# An antibody Fv against a toxin-antitoxin translational repressor

Target, the cytotoxic translational repressor of a toxin-antitoxin stability system from Candidatus Tagabacteria (possibly one domain of it): MDRINKFLKSLSLSRRKEIRVLVERILKKDLINLDCKKLRGFSDIYRVRQGKIRIIFQKNIKEKNMIIVIKNRKEGTYKFSKKGP

Starting antibody: VH: EVQLQESGPSLVKPSQTLSLTCSVTGDSISSKHWSWIRKFPGNKLEYMGYISHNGKPSYHPSLKSRISITRDTSKNQYYLQLNSVTTEDTATYYCASNTDEVWGAGTTVTVSS VL: DIVLTQSPATLSVTPGDSVSLSCRASQSVQFYLHWYQQKSHESPRLLIKYGFILASGIPSRFSGSGSGTDFTLSINSVETEDFGMYFCQQQYTDFDTFGGGTKLEIK

Folding the sequences together gives this model.
């Protein structure tokens, strides 16, 4: 089982549905109105962002787009609600 | 919603040309790639080729010498021609959209004398 | 061509059982793999697209997982209408290829 499938299984059903919609759009090259930006230092690696979710993919004009990683935005040492106990 | 329907003869004699039509509704044939797929007796599926959004066909190498895929944008149809058929070309033929993962109902063609 | 190998060839179950069907690709297809159900004399019915995305109108007892070379279709609590043929299709290369199928039959 790959890392992306393990990550998806760790999420709530509603969160998984959001990611599935984004992934399908990326794979179909439908990037209109997505928060999509090229990663610095790469000619063909892009990031789609929605809420805490980040999807890194290789964008291709003639070939298939390829999902590289799906992850949460990395939080600091504490969760953002309040400082420590 | 995209819908596809195959039409053409159900019986073709060996050495003749098999000609099929796919009628597309719900989208313009010029916006996407459109495929021909066949299912042999015994349930084996073979991807035959496609015609691109700009009208350029691509054919599986095993069929390249005898296959032609064309379209008519004014009728929103695309076509399969398979030359010099043999009994081994007996199959159910499907048209399909590559991007919508939608298939037609299929049409069975028997090649027999 | 990318070879898709489905296993098992036949799966005999009782309604209510949960099952998993395998599709393995000879090379990576990333997420470009779809699952279909086909009953006799019918067009293929799309179940799962891109390895894990449930197609519109498909009951939630169906699910998919996998990427690259290893893919699984799962049916939680099989119902009588689920019996039939299941096959996978890759669309990573210019010319799609198909698995040989798994027949799901009543025990």
């Amino acid at each position: 089982m790959d890392r992306i499938n393990k990550f998806l299984k760790s999420l709530s059903l509603s969160r998984r549905k959001e990611i599935r919609v984004l992934v399908e759009r990326i794979l179909k090259k439908d990037l209109i109105n997505l928060d999509c930006k090229k990663l610095r230092g790469f000619s063909d690696i892009y990031r789609v962002r929605q809420g805490k979710i980040r999807i890194i993919f290789q964008k291709n004009i003639k070939e298939k787009n390829m999902i590289i990683v799906i992850k949460n935005r990395k939080e600091g040492t504490y969760k953002f609600s309040k400082k420590g106990p | 919603e995209v819908q596809l329907q195959e039409s053409g003869p159900s019986l073709v004699k060996p050495s003749q040309t098999l000609s099929l039509t796919c009628s597309v509704t719900g989208d313009s044939i010029s916006s996407k790639h459109w495929s021909w797929i066949r299912k042999f007796p015994g349930n084996k599926l073979e991807y035959m080729g496609y015609i691109s959004h700009n009208g350029k066909p691509s054919y599986h190498p095993s069929l390249k010498s005898r296959i032609s895929i064309t379209r008519d944008t004014s009728k929103n149809q695309y076509y399969l021609q398979l030359n010099s058929v043999t009994t081994e070309d007996t199959a159910t033929y499907y048209c399909a959209s590559n991007t919508d993962e939608v298939w037609g109902a299929g049409t069975t063609v028997t090649v027999s004398s | 061509d990318i070879v898709l190998t489905q296993s098992p060839a036949t799966l005999s179950v009782t309604p209510g059982d949960s099952v998993s069907l395998s599709c393995r690709a000879s090379q990576s297809v990333q997420f470009y793999l779809h699952w279909y159900q086909q009953k006799s004399h019918e067009s293929p019915r799309l179940l799962i697209k891109y390895g894990f995305i449930l197609a519109s109108g498909i009951p939630s007892r169906f699910s998919g997982s996998g990427s690259g070379t290893d893919f699984t279709l799962s049916i939680n609590s099989v119902e009588t209408e689920d019996f039939g043929m299941y096959f996978c299709q890759q669309q990573y290369t210019d010319f799609d290829t198909f698995g040989g199928g798994t027949k799901l039959e009543i025990k």

The site combines a helical surface (Ile4, Asn5, Leu8, Arg20, Val23, Glu24, Leu27 and Lys28) with the loop residues Lys64 and Asn65 and the strand residues Met66 and Ile67. The light chain makes most of the starting contacts, while the heavy chain reaches Lys28 through CDR-H3.

Antibody residues carry H: for the heavy chain or L: for the light chain, and unprefixed residues are the target's. Numbering runs sequentially along each chain. All structures and outcomes here are computed predictions, and none has been checked by experiment. Each design is built from, and compared with, the best design so far.

## CDR-L1 and CDR-L2

Q: L:Phe52, in CDR-L2, lies against Leu8, Arg20 and Val23, and its backbone hydrogen-bonds to Arg20. What does L:p.Phe52Asp do?

A: It brings a large predicted loss, and the antibody can no longer be placed reliably on the target. Aspartate might seem a partner for Arg20, but Leu8 and Val23 are hydrophobic, and a short, charged side chain probably covers them poorly.

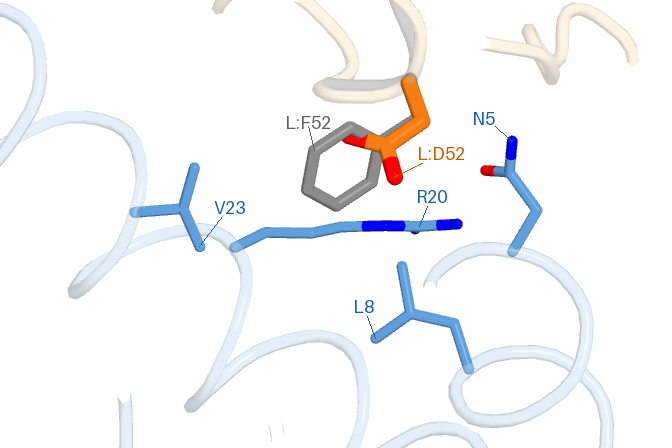
L:p.Phe52Asp is overlaid on the earlier pose near Leu8, Arg20 and Val23, with the old side chain gray, the new one orange and target residues blue. Each close-up shows one of several predicted models, with close polar atoms joined by dashes; the text counts only contacts that most of the models share.

Q: In CDR-L1, L:Tyr32 touches Leu27, Lys64 and Asn65 and hydrogen-bonds to the Asn65 backbone. How does L:p.Tyr32Arg fare?

A: The predicted loss is large, with no dependable binding orientation. Arginine can donate hydrogen bonds, but it likely cannot reproduce the ring's fit against Leu27, and it brings positive charge toward Lys64.

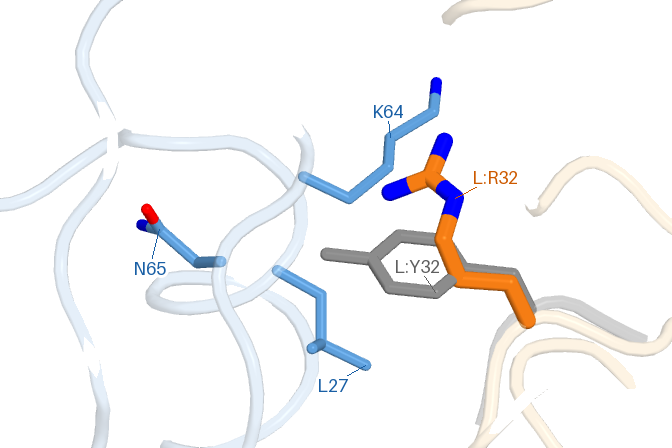
L:p.Tyr32Arg is overlaid on the earlier pose beside Leu27, Lys64 and Asn65.

Q: What about the opposite charge, L:p.Tyr32Glu, at that same contact with Leu27, Lys64 and Asn65?

A: This too is a large predicted loss, and the arrangement of the complex is uncertain. With both charges faring badly, the missing tyrosine is a likelier explanation than repulsion from Lys64.

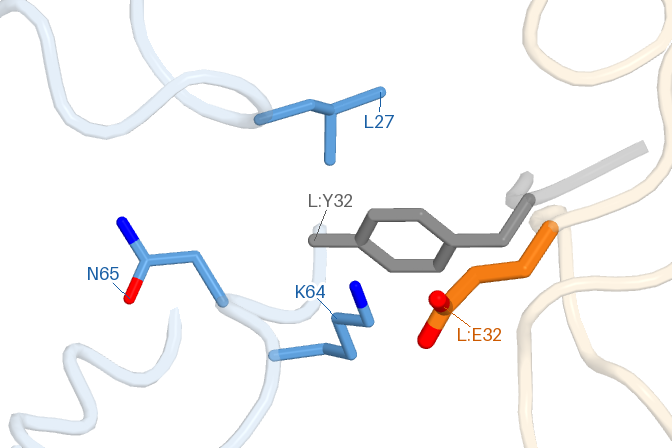
L:p.Tyr32Glu is overlaid on the earlier pose beside Leu27, Lys64 and Asn65.

Q: What happens when L:p.Phe52Pro replaces the ring resting on Leu8, Arg20 and Val23?

A: A predicted loss follows, and no trustworthy placement emerges. Proline is nonpolar but probably too compact to span these residues. It also constrains a backbone that hydrogen-bonds to Arg20.

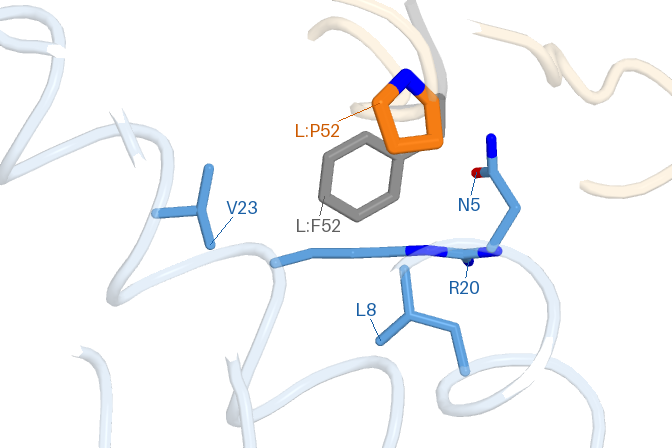
L:p.Phe52Pro is overlaid on the earlier pose near Asn5, Leu8, Arg20 and Val23.

Q: L:p.Tyr32Met puts an uncharged side chain where tyrosine meets Leu27, Lys64 and Asn65. What is the result?

A: The design suffers a large predicted loss, and its position on the target is unresolved. Methionine is hydrophobic but lacks a flat ring and a hydroxyl, which suggests that this spot needs a particular shape and hydrogen bonding too.

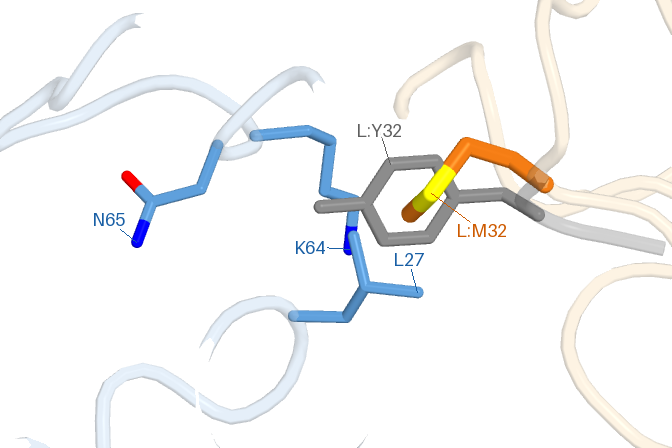
L:p.Tyr32Met is overlaid on the earlier pose beside Leu27, Lys64 and Asn65.

Q: L:Leu54, in CDR-L2, has no consistent contact with the target. What comes of L:p.Leu54Pro?

A: A predicted gain, which makes this the best design so far. L:Pro54 rests against Arg20, whose long side chain offers some nonpolar surface. Proline may also steady the loop that presents L:Phe52 and L:Ile53. The substitution is carried forward.

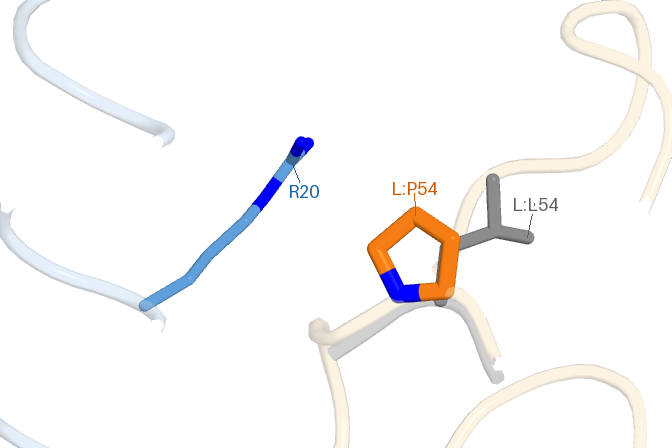
L:p.Leu54Pro is shown with Arg20.

## The wider light-chain surface

Q: L:Tyr32 now hydrogen-bonds to the backbones of Leu27 and Asn65 and touches Leu27 and Lys64. Framework residue L:Lys49 forms a salt bridge with Glu24 close to the like-charged Lys28, and L:Tyr92 in CDR-L3 leans on Lys64. How does L:p.Tyr32Pro + L:p.Lys49Gln + L:p.Tyr92Arg compare?

A: It shows a large predicted loss, with no credible docked arrangement. The design gives up two rings and a salt bridge while adding positive charge near Lys64. Any of these could contribute.

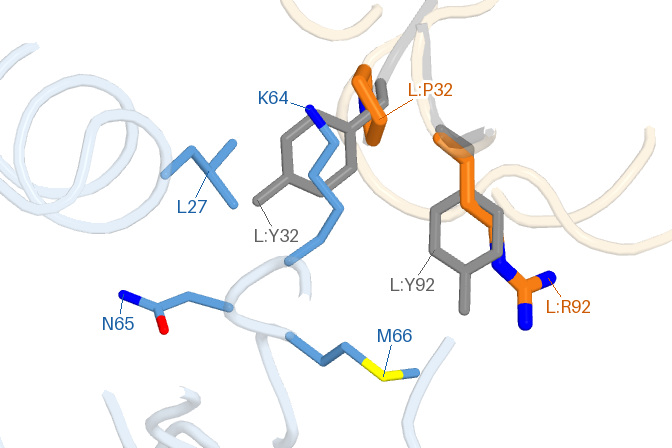
L:p.Tyr32Pro and L:p.Tyr92Arg are overlaid on the earlier pose near Leu27, Lys64, Asn65 and Met66.

Q: L:p.Tyr32Gln + L:p.Phe52Asp + L:p.Pro54Asp alters the tyrosine linking Leu27 and Asn65, the phenylalanine on Leu8, Arg20 and Val23, and the proline on Arg20. What follows?

A: A large predicted loss, with the antibody's placement in doubt. Two acids near Arg20 apparently cannot make up for the lost packing. L:p.Phe52Asp is damaging by itself, so little can be inferred about the other two substitutions.

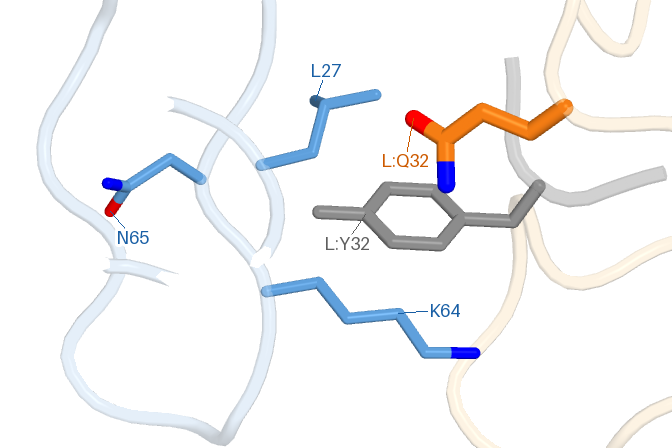
L:p.Tyr32Gln is shown with Leu27, Lys64 and Asn65.

Q: What does L:p.Tyr32Ala + L:p.Lys49Arg + L:p.Phe52Tyr do to the Leu27 and Asn65 contacts, the Glu24 salt bridge and the packing on Leu8, Arg20 and Val23?

A: The outcome is a predicted loss, and the antibody docks differently. L:Ala32 only grazes Phe80. L:Arg49 pairs with Asp44, touches Ile45 and hydrogen-bonds to Gln58, while L:Tyr52 meets Arg3, Met66 and Ile67 and bonds to the Ile67 backbone. Removing the ring at L:32 may release the original orientation, although the three effects cannot be separated.

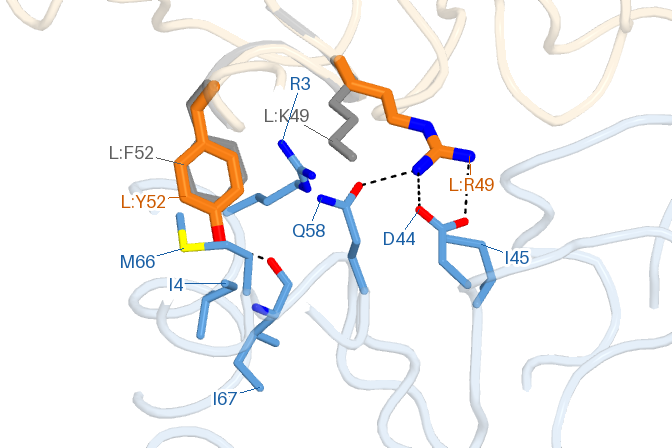
L:p.Phe52Tyr and L:p.Lys49Arg are shown near Arg3, Asp44, Ile45, Gln58, Met66 and Ile67, with the old binder overlaid on the new pose.

Q: L:Tyr92 rests on Lys64. What is the effect of removing its hydroxyl with L:p.Tyr92Phe?

A: The design makes a predicted gain and becomes the best design so far. L:Phe92 keeps Lys64 and also reaches Met66. The hydroxyl has no evident partner on the target, and a wholly nonpolar ring probably suits the methionine better. This substitution stays.

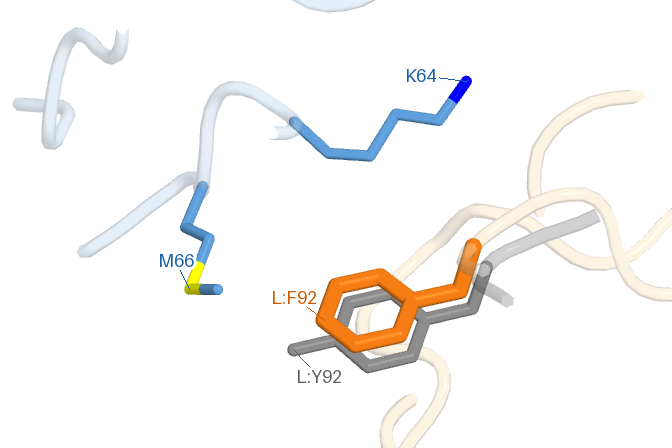
L:p.Tyr92Phe is shown with Lys64 and Met66.

Q: L:Ile53, in CDR-L2, contacts Arg20, Val23 and Glu24. How does L:p.Ile53Val, one carbon smaller, perform?

A: There is a large predicted loss. L:Val53 retains only Arg20, and L:Tyr32 loses its hydrogen bond to the Leu27 backbone. New contacts appear, L:Phe52 with Ile19 and the L:Ser67 backbone with Asn5, but do not compensate. Isoleucine's extra reach may keep the light chain seated on the helix.

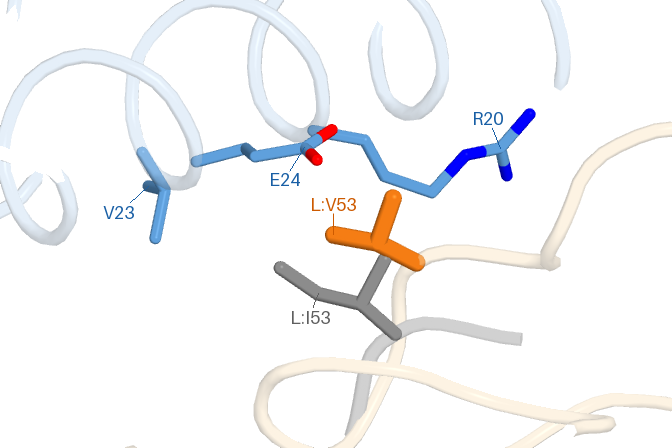
L:p.Ile53Val is shown with Arg20, Val23 and Glu24.

Q: L:Phe52 now sits on Ile4, Leu8 and Val23. What happens with L:p.Phe52Leu?

A: The predicted loss is large, and no convincing complex is modelled. Leucine matches the hydrophobic character of the patch, so its result, alongside those of aspartate and proline, points to the size and flat shape of the ring.

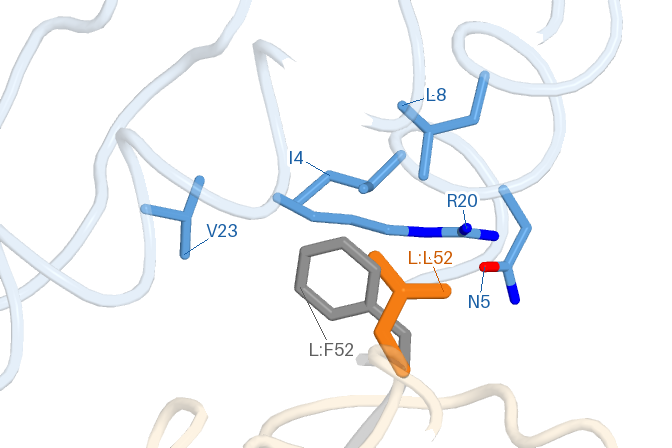
L:p.Phe52Leu is overlaid on the earlier pose near Ile4, Leu8, Arg20 and Val23.

## Heavy- and light-chain loops

Q: H:Glu101, in CDR-H3, forms a salt bridge with Lys28 near the like-charged Glu24. L:Tyr32 links Leu27 with Lys64 and Asn65, and L:Tyr50 in CDR-L2 covers Glu24, Leu27 and Lys28. What does H:p.Glu101Lys + L:p.Tyr32Glu + L:p.Tyr50Ser yield?

A: It yields a large predicted loss and no reliable orientation. Both rings on Leu27 are gone, and the partner of Lys28 now shares its charge. L:p.Tyr32Glu alone could explain the result, so the other effects remain unknown.

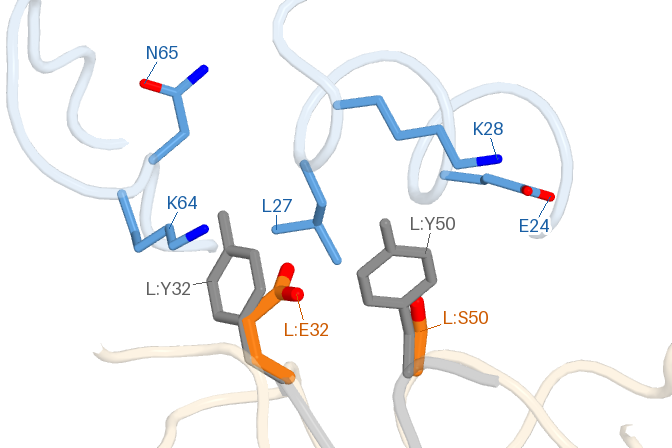
L:p.Tyr32Glu and L:p.Tyr50Ser are overlaid on the earlier pose near Glu24, Leu27, Lys28, Lys64 and Asn65.

Q: H:Thr99, in CDR-H3, only brushes Lys28 in the best design so far. Does H:p.Thr99Gln make a difference?

A: The prediction is essentially unchanged, and threonine stays. H:Gln99 hydrogen-bonds to Lys28 through its backbone, as threonine does in the starting design. A main-chain bond probably depends little on which of these side chains is present.

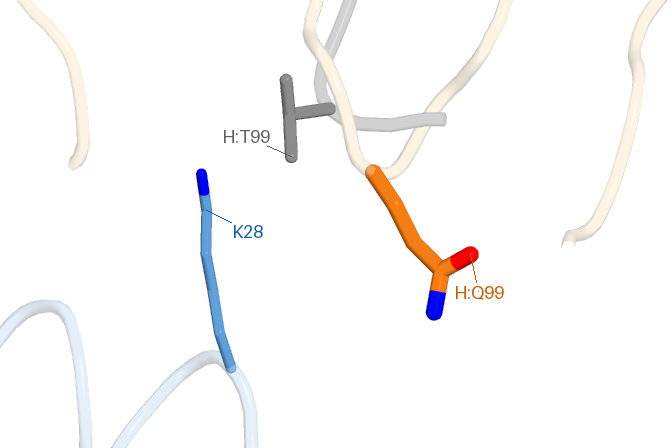
H:p.Thr99Gln is shown with Lys28.

Q: L:Tyr32 bonds to the Leu27 and Asn65 backbones and lies against both residues and Lys64. Where does L:p.Tyr32Leu lead?

A: To a large predicted loss, with the binding geometry undetermined. Leucine could offer Leu27 a hydrophobic neighbor, but its side chain cannot form either hydrogen bond. Like the other replacements, it lacks the combination of ring and hydroxyl that seems to tie the target's helix and loop to the antibody.

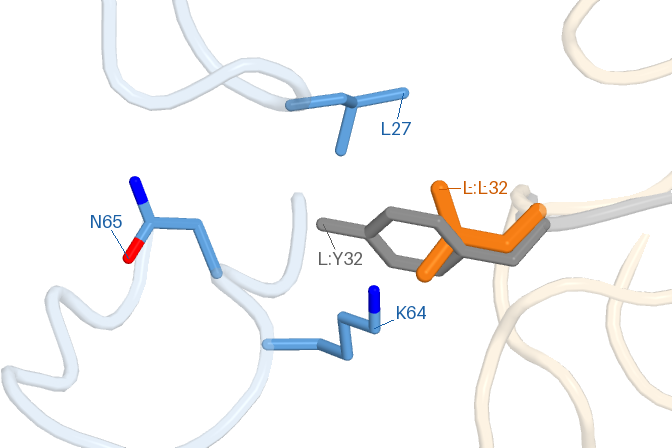
L:p.Tyr32Leu is overlaid on the earlier pose beside Leu27, Lys64 and Asn65.

Q: H:Ser58, in CDR-H2, makes no lasting target contact. In CDR-L1, L:Gln30 touches Met66 and Ile67 and bonds to the Ile67 backbone, while L:Phe31 lies on Ile4 and Ile67. How does H:p.Ser58Leu + L:p.Gln30Asn + L:p.Phe31Leu fare?

A: Together they give a predicted gain, and all three pass into the new best design so far. L:Asn30 keeps Met66 and the hydrogen bond, L:Leu31 adds Leu27 to Ile4 and Ile67, and framework residue L:Ser65 now touches Asn5. H:Leu58 stays clear of the target. Smaller side chains may let CDR-L1 fit more snugly, but no single substitution can be credited.

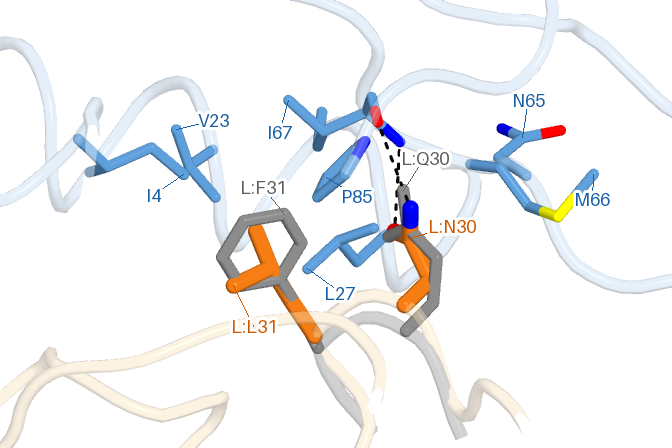
L:p.Phe31Leu and L:p.Gln30Asn are shown near Ile4, Leu27, Met66 and Ile67.

Q: H:Ser31 and H:His33, in CDR-H1, have no regular target contacts, and the backbone of L:Gln91 in CDR-L3 hydrogen-bonds to Lys64. What results from H:p.Ser31Arg + H:p.His33Asp + L:p.Gln91Asp?

A: A predicted loss results. Neither new heavy-chain residue engages the target, and L:Asp91 keeps the backbone bond without forming a salt bridge to Lys64. The contacts do not explain the decline.

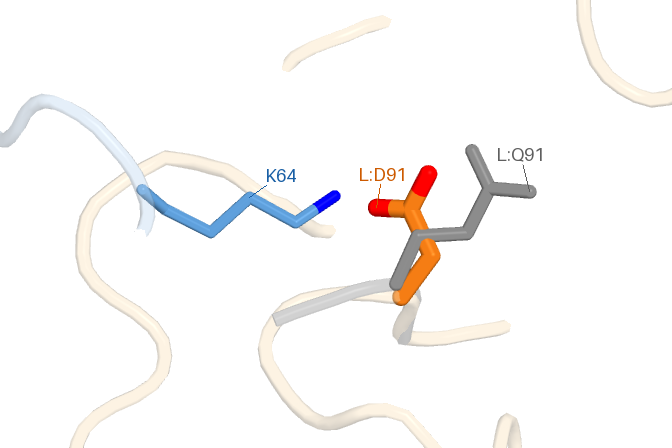
L:p.Gln91Asp is shown with Lys64.

Q: L:Tyr50 spreads across Glu24, Leu27 and Lys28. What does L:p.Tyr50Lys do?

A: It causes a large predicted loss, leaving no well-defined complex. Lysine could in principle pair with Glu24, but it gives up the ring over Leu27 and probably crowds positive charge near Lys28 and L:Lys49.

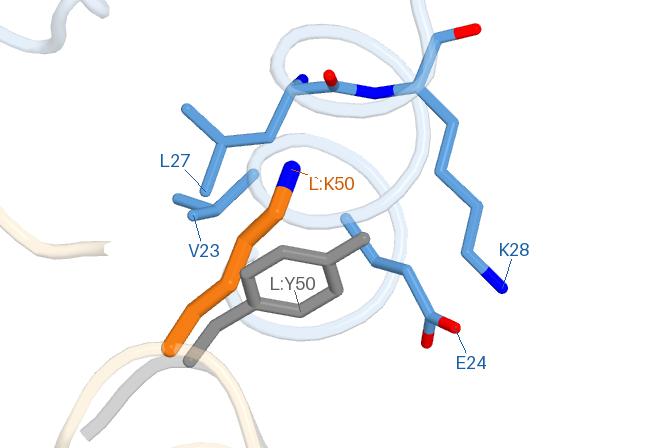
L:p.Tyr50Lys is overlaid on the earlier pose near Val23, Glu24, Leu27 and Lys28.

## The whole interface

The best design overall carries H:p.Ser58Leu + L:p.Gln30Asn + L:p.Phe31Leu + L:p.Leu54Pro + L:p.Tyr92Phe. It shows a large predicted gain over the start, and its interface is modelled with confidence.

Final antibody: VH: EVQLQESGPSLVKPSQTLSLTCSVTGDSISSKHWSWIRKFPGNKLEYMGYISHNGKPLYHPSLKSRISITRDTSKNQYYLQLNSVTTEDTATYYCASNTDEVWGAGTTVTVSS VL: DIVLTQSPATLSVTPGDSVSLSCRASQSVNLYLHWYQQKSHESPRLLIKYGFIPASGIPSRFSGSGSGTDFTLSINSVETEDFGMYFCQQQFTDFDTFGGGTKLEIK

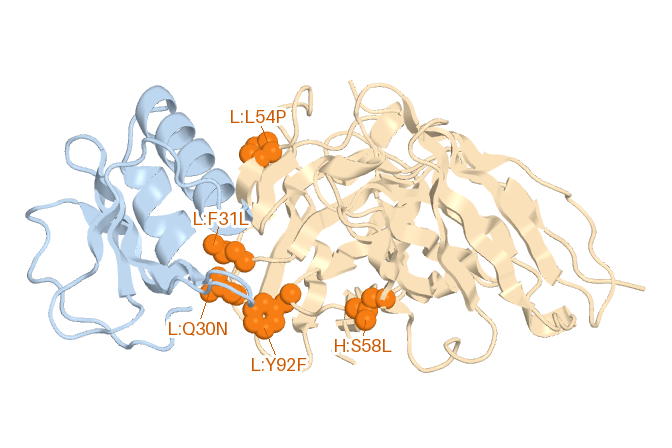
The final complex has the target in pale blue, the antibody in pale orange and the side chains that differ from the start as orange spheres.

The predictions favor a light-chain core of three rings: tyrosine at L:32, packing on Leu27 and Lys64 and bonding to the Leu27 and Asn65 backbones; tyrosine at L:50, across Glu24, Leu27 and Lys28; and phenylalanine at L:52, on Ile4, Leu8, Arg20 and Val23. Beside them, L:53 does better with isoleucine than with valine.

Around that core, they favor nonpolar contacts, with proline at L:54 against Arg20 and phenylalanine at L:92 against Lys64 and Met66. Asparagine at L:30, bonding to the Ile67 backbone, and leucine at L:31, among Ile4, Leu27 and Ile67, are supported only as part of a combined change. The salt bridges from L:Lys49 to Glu24 and from H:Glu101 to Lys28 persist, though neither is tested alone. H:99 accepts threonine or glutamine.

The predictions argue against trading the core rings for charged side chains, even where an opposite charge lies nearby, and against aliphatic stand-ins at L:32 and L:52. This target appears to want closely fitted hydrophobic and aromatic surfaces, held in place by hydrogen bonds to its backbone.